The target is an ester cyclase from Streptomyces.

Target sequence: MDTERNTQLIHDYADVVWNKGQVDRLGEFLHEEVRMYGLGGEPPVAGLERLKRETEQWRALYSEASMTVDRVVAEGDRVAWQWQLLGTIADVRMLMPHVQRLADEVPQFKQISVHGMSISSFQDGRIIEEVTQSDMAEFLKQIGFPAPRMPQDGSPA

Starting minibinder sequence: MKTESEKRLEETVEKAEEYLEKHPDPNDEKTIIAHYLVSLAQYFLRNGMVNYFANVLKEYADQL

All structures and effects on binding described here are computed predictions, not measurements.

The first candidate changes the binder's valine 56 to leucine, in helix 3, and predicted affinity rises. Valine touches only Leu140 of the target, whereas leucine also reaches Met136 and Ala137. The longer side chain probably covers this nonpolar patch better, even though binder Leu57 loses its packing against target Leu140. This candidate becomes the working design.

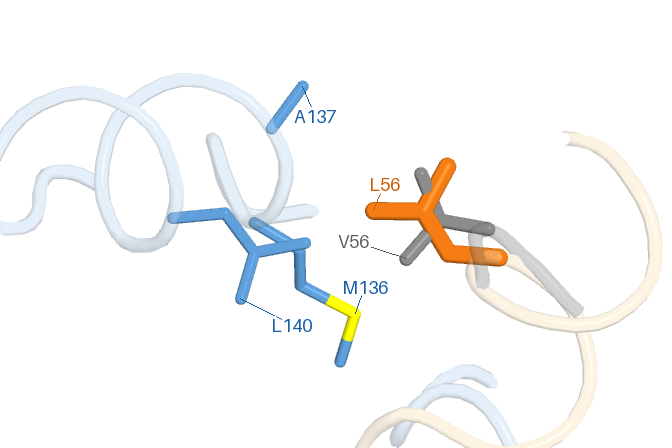
Valine 56 to leucine beside target Met136, Ala137 and Leu140, with the old side chain gray, the new one orange and target residues blue. These views use one predicted model apiece and draw its polar contacts as dashes; the text follows the consensus of the predictions, so the two can differ.

In binder helix 2, leucine 37 to phenylalanine is predicted to be very harmful. Leu37 rests against target Phe145, and with the substitution the binder can no longer be placed reliably. A rigid ring may fit poorly where leucine sits, despite being hydrophobic too. Leu37 stays.

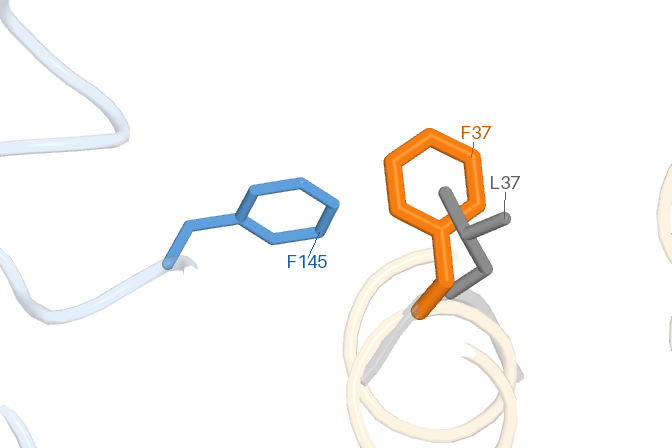
Leucine 37 to phenylalanine, overlaid on the earlier design's pose, with target Phe145.

Changing serine 39 to isoleucine, also in helix 2, gives a much poorer predicted binder. The small serine lies against target Met96, and the candidate has no dependable binding pose. A bulky, branched side chain may crowd this target loop, and the working design keeps serine.

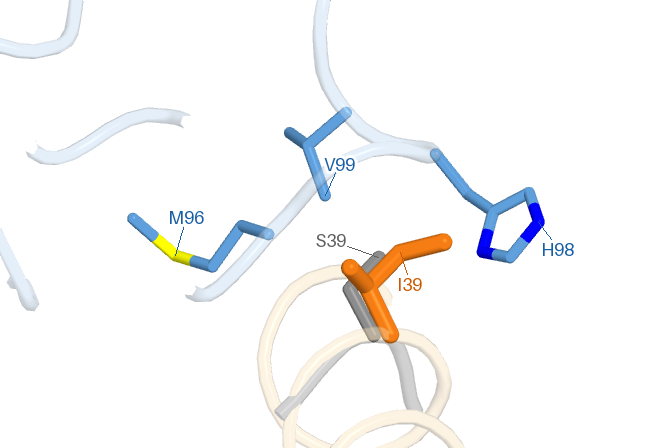
Serine 39 to isoleucine, overlaid on the earlier design's pose, near target Met96, His98 and Val99.

The next candidate combines serine 5 to glutamate in helix 1 with phenylalanine 44 to glycine and arginine 46 to isoleucine in helix 2. It comes out far behind in the prediction and is dropped. In the working design, Ser5 hydrogen bonds to the backbone of target Glu42, Phe44 meets target Trp58, and Arg46 has no steady partner. The candidate's placement is uncertain. Losing the ring or putting an acid near Glu42 could each hurt, but their effects cannot be separated.

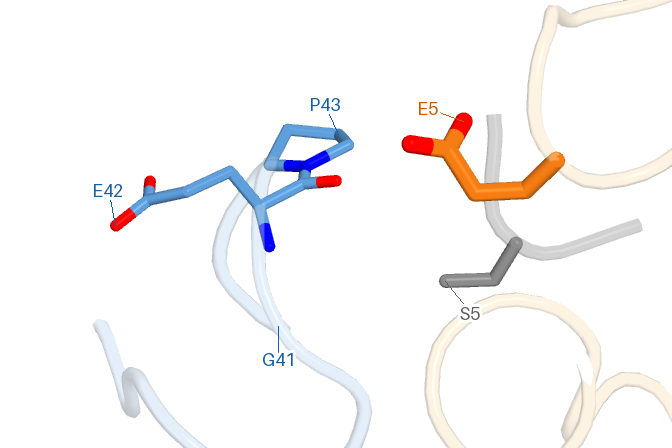
Serine 5 to glutamate, with target Gly41, Glu42 and Pro43.

Predicted affinity falls with phenylalanine 53 to glutamine, in the binder loop between helices 2 and 3. The ring sits among target Trp58, Met136, Phe139 and Leu140, and glutamine retains only Met136. A polar amide seems a poor match for this hydrophobic pocket, and the substitution is not kept.

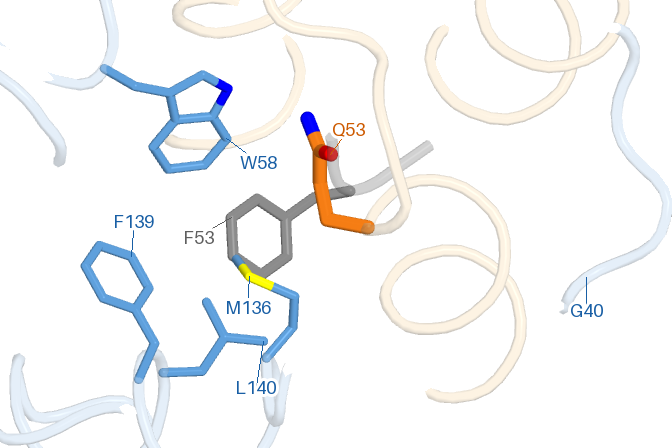
Phenylalanine 53 to glutamine among target Trp58, Met136, Phe139 and Leu140.

Together, arginine 8 to methionine in helix 1 and glutamate 29 to aspartate and phenylalanine 44 to methionine in helix 2 are predicted to impair binding. The salt bridge from binder Arg8 to target Glu42 disappears, while position 29 has no steady contact in either form. Met44 still reaches target Trp58, though perhaps less snugly than a ring. No single substitution can be blamed, and none is carried forward.

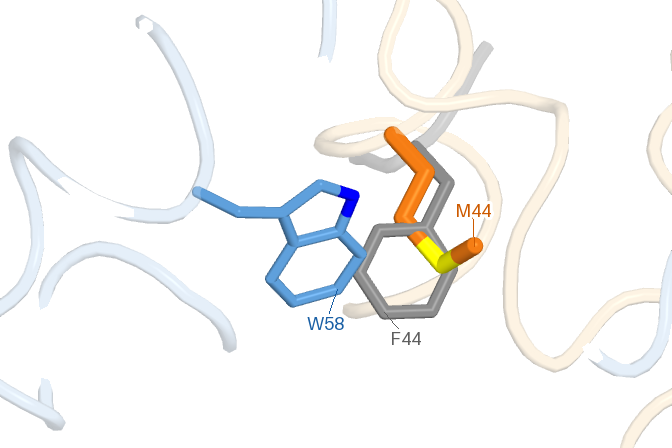
Phenylalanine 44 to methionine beside target Trp58.

Leucine 57 to isoleucine, in helix 3, makes predicted affinity fall sharply. Leu57 only grazes target Leu140, so its contacts do not explain why the candidate lacks a reliable pose. Branching nearer the backbone might disturb the binder's own helix or core. Leucine is retained.

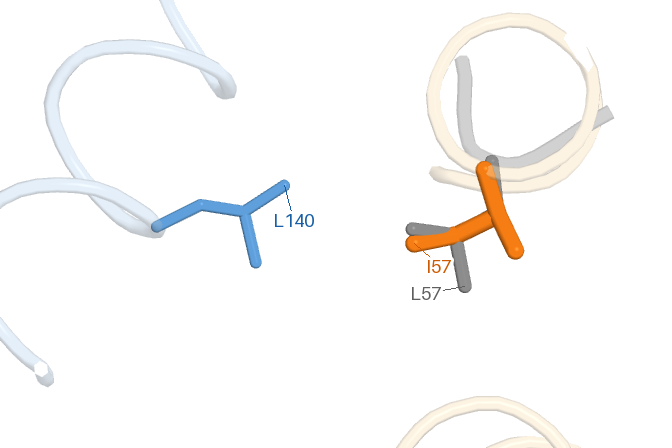
Leucine 57 to isoleucine near target Leu140.

A candidate pairing asparagine 51 to phenylalanine in the loop with glutamine 63 to methionine in helix 3 comes out ahead in the prediction. Asn51 touches target Val45 and hydrogen bonds to Gly41 and Glu54. Phe51 spreads over target Met36, Tyr37, Pro44 and Val45, and bonds to Glu54 through its own backbone. Met63 settles against target Pro148, which glutamine only brushes. The added nonpolar contact plausibly outweighs the loss of binder Arg8's salt bridge, though neither substitution is tested alone. Both enter the working design.

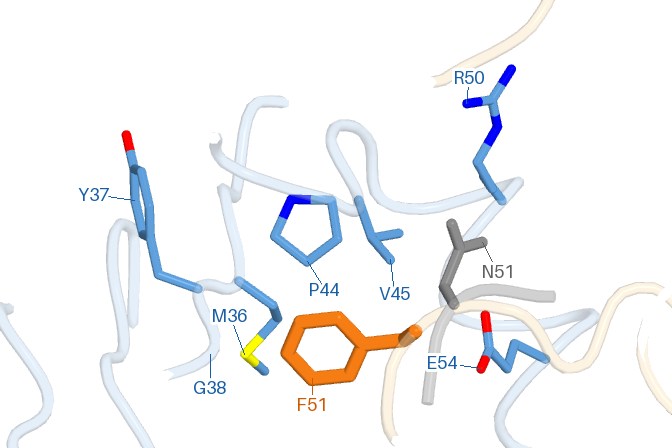
Asparagine 51 to phenylalanine, with target Met36, Tyr37, Pro44, Val45 and Glu54.

Lysine 30 to asparagine in helix 2, phenylalanine 53 to isoleucine in the loop and alanine 54 to serine in helix 3 are jointly predicted to improve binding. Binder positions 30 and 54 have no steady target contact before or after. Ile53 gives up target Phe139 but keeps Trp58, Met136 and Leu140. Nearby, binder Asn55 gains a hydrogen bond to target Glu42, and binder Leu57 returns to Leu140. A smaller hydrophobic residue may let helix 3 seat differently, but the credit belongs to the set, and all three are kept.

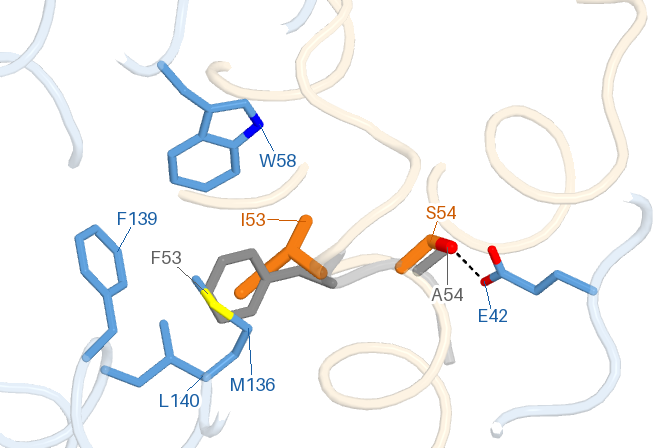
Phenylalanine 53 to isoleucine and alanine 54 to serine, with target Glu42, Trp58, Met136, Phe139 and Leu140.

Isoleucine 32 to leucine, in helix 2, is predicted to be harmful. Isoleucine just skims target Pro146, while leucine packs against both Pro146 and Leu102. The contacts do not account for the decline, a reminder that touching more of the target need not help. Ile32 stays.

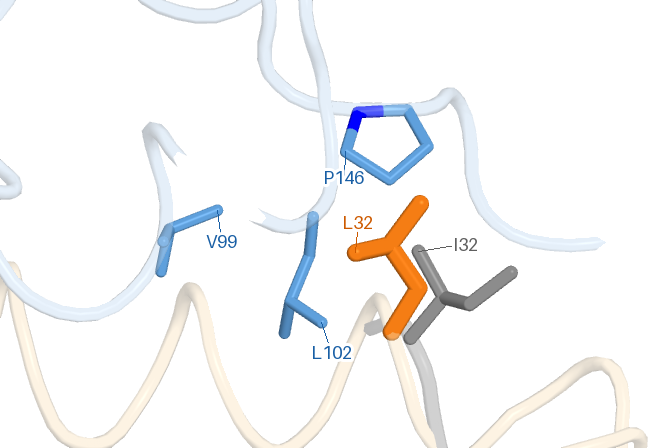
Isoleucine 32 to leucine near target Val99, Leu102 and Pro146.

With leucine 40 to glycine and phenylalanine 44 to valine in helix 2, plus phenylalanine 51 to tyrosine in the loop, predicted affinity falls steeply. In the working design, Leu40 covers target Leu95, Met96 and Phe145, Phe44 spans target Trp58 and Leu95, and Phe51 lies on target Met36, Tyr37 and Val45. No trustworthy complex emerges for the candidate, which is discarded. Shrinking both helix residues probably strips away hydrophobic packing, and glycine may also loosen the helix.

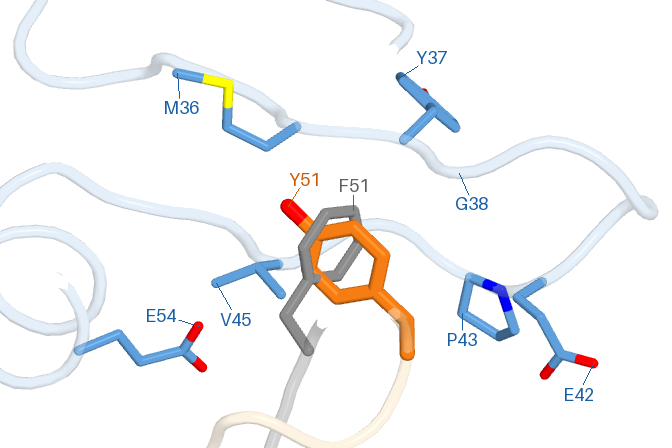
Phenylalanine 51 to tyrosine, with target Met36, Tyr37, Val45 and Glu54.

Serine 5 to isoleucine in helix 1, together with isoleucine 53 to valine in the loop, yields a poorer predicted binder. Ile5 makes only glancing contact with target Glu42 and Pro43, where serine has no steady partner. Val53 keeps target Trp58 but loses Met136 and Leu140, and binder Leu57 also leaves Leu140. Valine may be too short to span the pocket, although its effect is not isolated. Neither substitution is adopted.

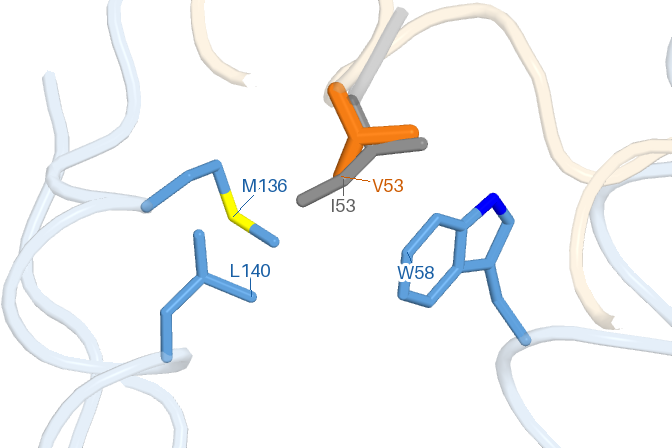
Isoleucine 53 to valine among target Trp58, Met136 and Leu140.

Methionine 49 to isoleucine, in the binder loop, is predicted to impair binding severely. Isoleucine holds on to target Gln57 and Trp58 and adds Leu61. However, despite some gains elsewhere, binder Phe44 comes off Trp58 and binder Asn55 loses its hydrogen bond to target Glu42. The branched side chain may displace neighbours that flexible methionine accommodates. Met49 remains.

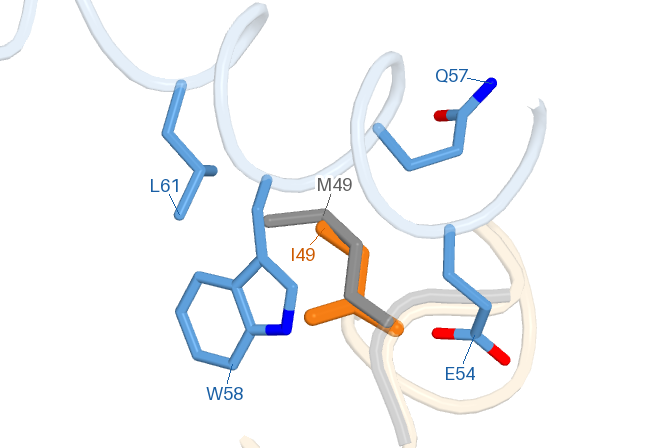
Methionine 49 to isoleucine beside target Glu54, Gln57, Trp58 and Leu61.

Another candidate carries phenylalanine 51 to methionine in the loop, with leucine 56 to arginine and tyrosine 60 to phenylalanine in helix 3. It comes out far behind in the prediction. Met51 keeps target Val45 and the backbone bond to Glu54, but trades target Met36 and Tyr37 for Leu51. Arg56 loses target Met136 and hardly reaches Ala137 and Leu140, while Phe60 preserves tyrosine's contacts and adds target Pro148. The missing ring at 51 and a charge on the nonpolar patch at 56 are both plausible causes. The working design is unchanged.

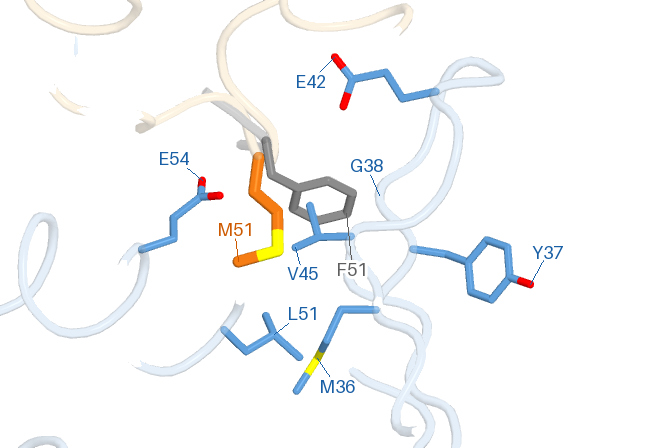
Phenylalanine 51 to methionine, with target Met36, Tyr37, Val45, Leu51 and Glu54.

The combination of leucine 40 to asparagine, phenylalanine 44 to leucine and phenylalanine 51 to tyrosine is predicted to be highly harmful and is set aside. Its pose is too uncertain to show new contacts. Asparagine would bring a polar group to target Leu95, Met96 and Phe145, and leucine would offer less surface to target Trp58. Tyr51 again comes with substitutions at binder positions 40 and 44, so the effect of its hydroxyl is unknown.

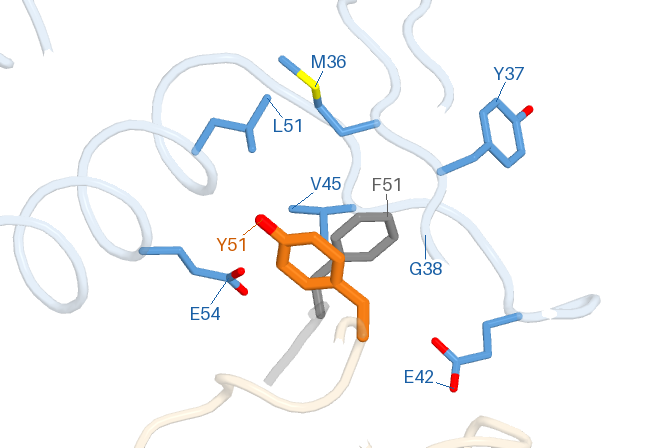
Phenylalanine 51 to tyrosine near target Met36, Tyr37, Val45, Leu51 and Glu54.

Tyrosine 43 to phenylalanine, in helix 2, is predicted to be harmless, with no clear gain. The ring keeps target Leu95 and exchanges Met94 for Leu61. Binder Asn55 loses its hydrogen bond to target Glu42, while binder Arg8 gains one to the backbone of target Gly41. The hydroxyl appears dispensable, but the working design keeps Tyr43.

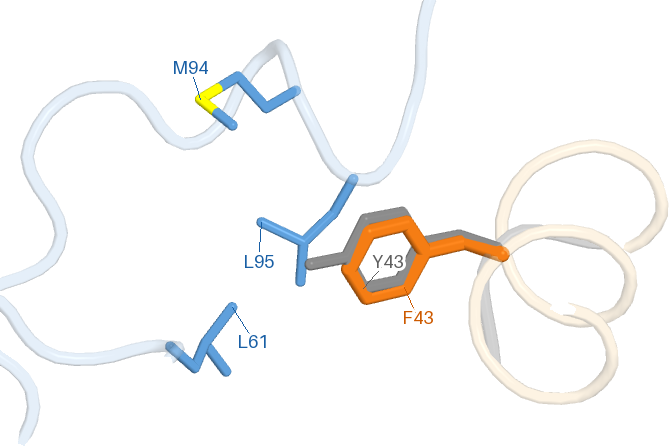
Tyrosine 43 to phenylalanine beside target Leu61, Met94 and Leu95.

Isoleucine 32 to threonine and leucine 37 to tryptophan in helix 2, with leucine 57 to isoleucine in helix 3, make a far poorer predicted binder. Thr32 still only brushes target Pro146, and Trp37 still meets target Phe145. Ile57 moves from target Leu140 to Glu42, as binder Ile53 loses Leu140 and binder Asn55 loses Glu42. This suggests an unfavorable shift of the loop and helix 3. Ile57 is already predicted to be harmful alone, so the part played by the others is unclear. None is kept.

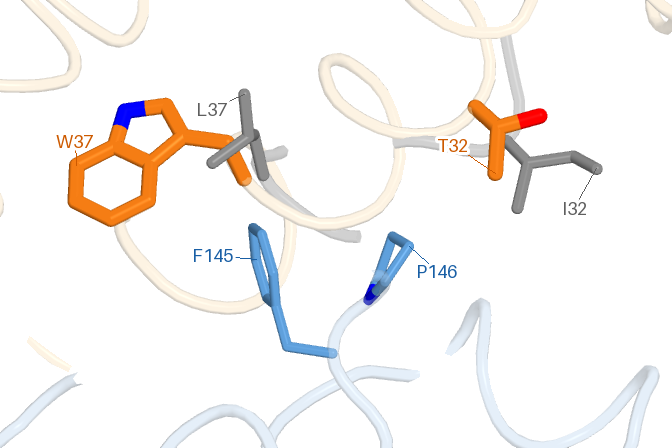
Leucine 37 to tryptophan and isoleucine 32 to threonine, with target Phe145 and Pro146.

When leucine 37 to valine is paired with tyrosine 43 to arginine, both in helix 2, predicted affinity falls a long way. No convincing bound arrangement is found. Valine may fall short of target Phe145, and arginine replaces a ring with a charge beside target Met94 and Leu95. Either could be responsible, and both are rejected.

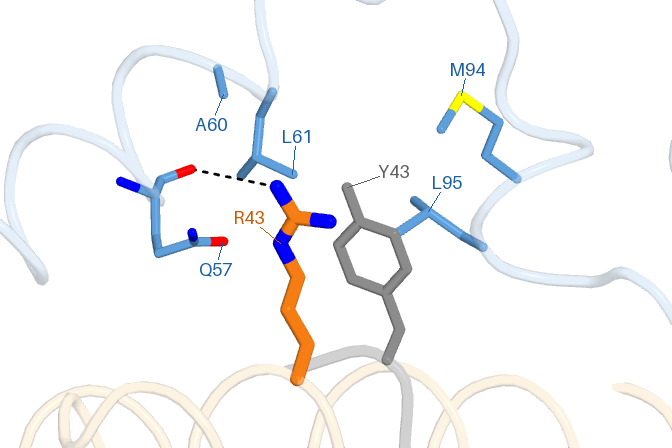
Tyrosine 43 to arginine near target Gln57, Leu61, Met94 and Leu95.

Phenylalanine 44 to tyrosine in helix 2, alongside leucine 56 to aspartate in helix 3, is predicted to impair binding greatly. This candidate also cannot be positioned with confidence and is not taken up. Aspartate would put a short, charged side chain where leucine covers target Met136, Ala137 and Leu140, which is probably costly. The new hydroxyl near target Trp58 and Leu95 may contribute too.

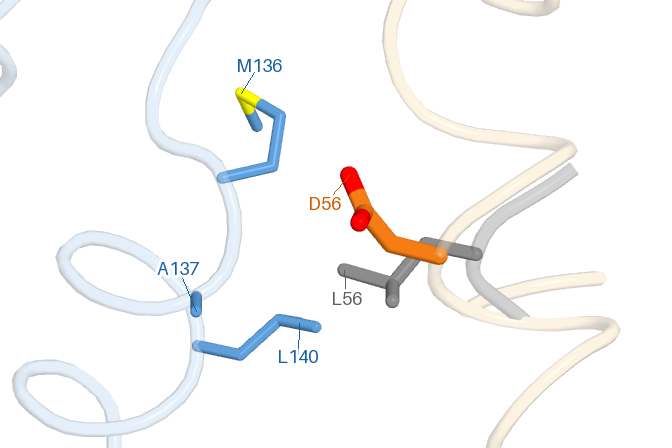
Leucine 56 to aspartate beside target Met136, Ala137 and Leu140.

The best design overall carries lysine 30 to asparagine, asparagine 51 to phenylalanine, phenylalanine 53 to isoleucine, alanine 54 to serine, valine 56 to leucine and glutamine 63 to methionine. It comes out far ahead of the starting design in the prediction, with a confidently modelled interface.

Final sequence: MKTESEKRLEETVEKAEEYLEKHPDPNDENTIIAHYLVSLAQYFLRNGMVFYISNLLKEYADML

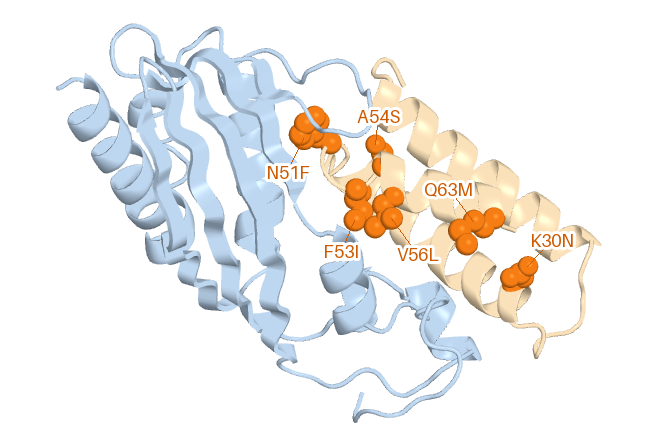
The whole final complex, with the target pale blue, the binder pale orange and side chains that differ from the start as orange spheres.

Against this target, the predictions favor a largely hydrophobic face built from binder helix 2, the following loop and helix 3. On helix 2, they favor leucines at 37 and 40 against target Phe145, a small residue at 39 beside target Met96, tyrosine or phenylalanine at 43 on target Leu95, and phenylalanine at 44 on target Trp58. In the loop, they favor flexible methionine at 49, phenylalanine at 51 over target Met36, Tyr37 and Val45, and a nonpolar residue at 53 long enough to bridge target Trp58, Met136 and Leu140. On helix 3, leucines at 56 and 57 meet target Leu140, and Leu56 is the only gain shown by a single substitution. Binder Tyr36, Tyr52 and Tyr60 add aromatic packing, though none is varied alone, and hydrogen bonds link the loop backbone to target Glu54 and binder Asn55 to target Glu42.

The predictions disfavor isoleucine at binder positions 39, 49 and 57, leucine at 32, phenylalanine at 37 and glutamine at 53. With less certainty, because the evidence comes from combined substitutions, they also argue against a charge at 56, a small or polar residue at 40, and loss of the ring at 44. Even among hydrophobic side chains, shape appears to matter as much as size.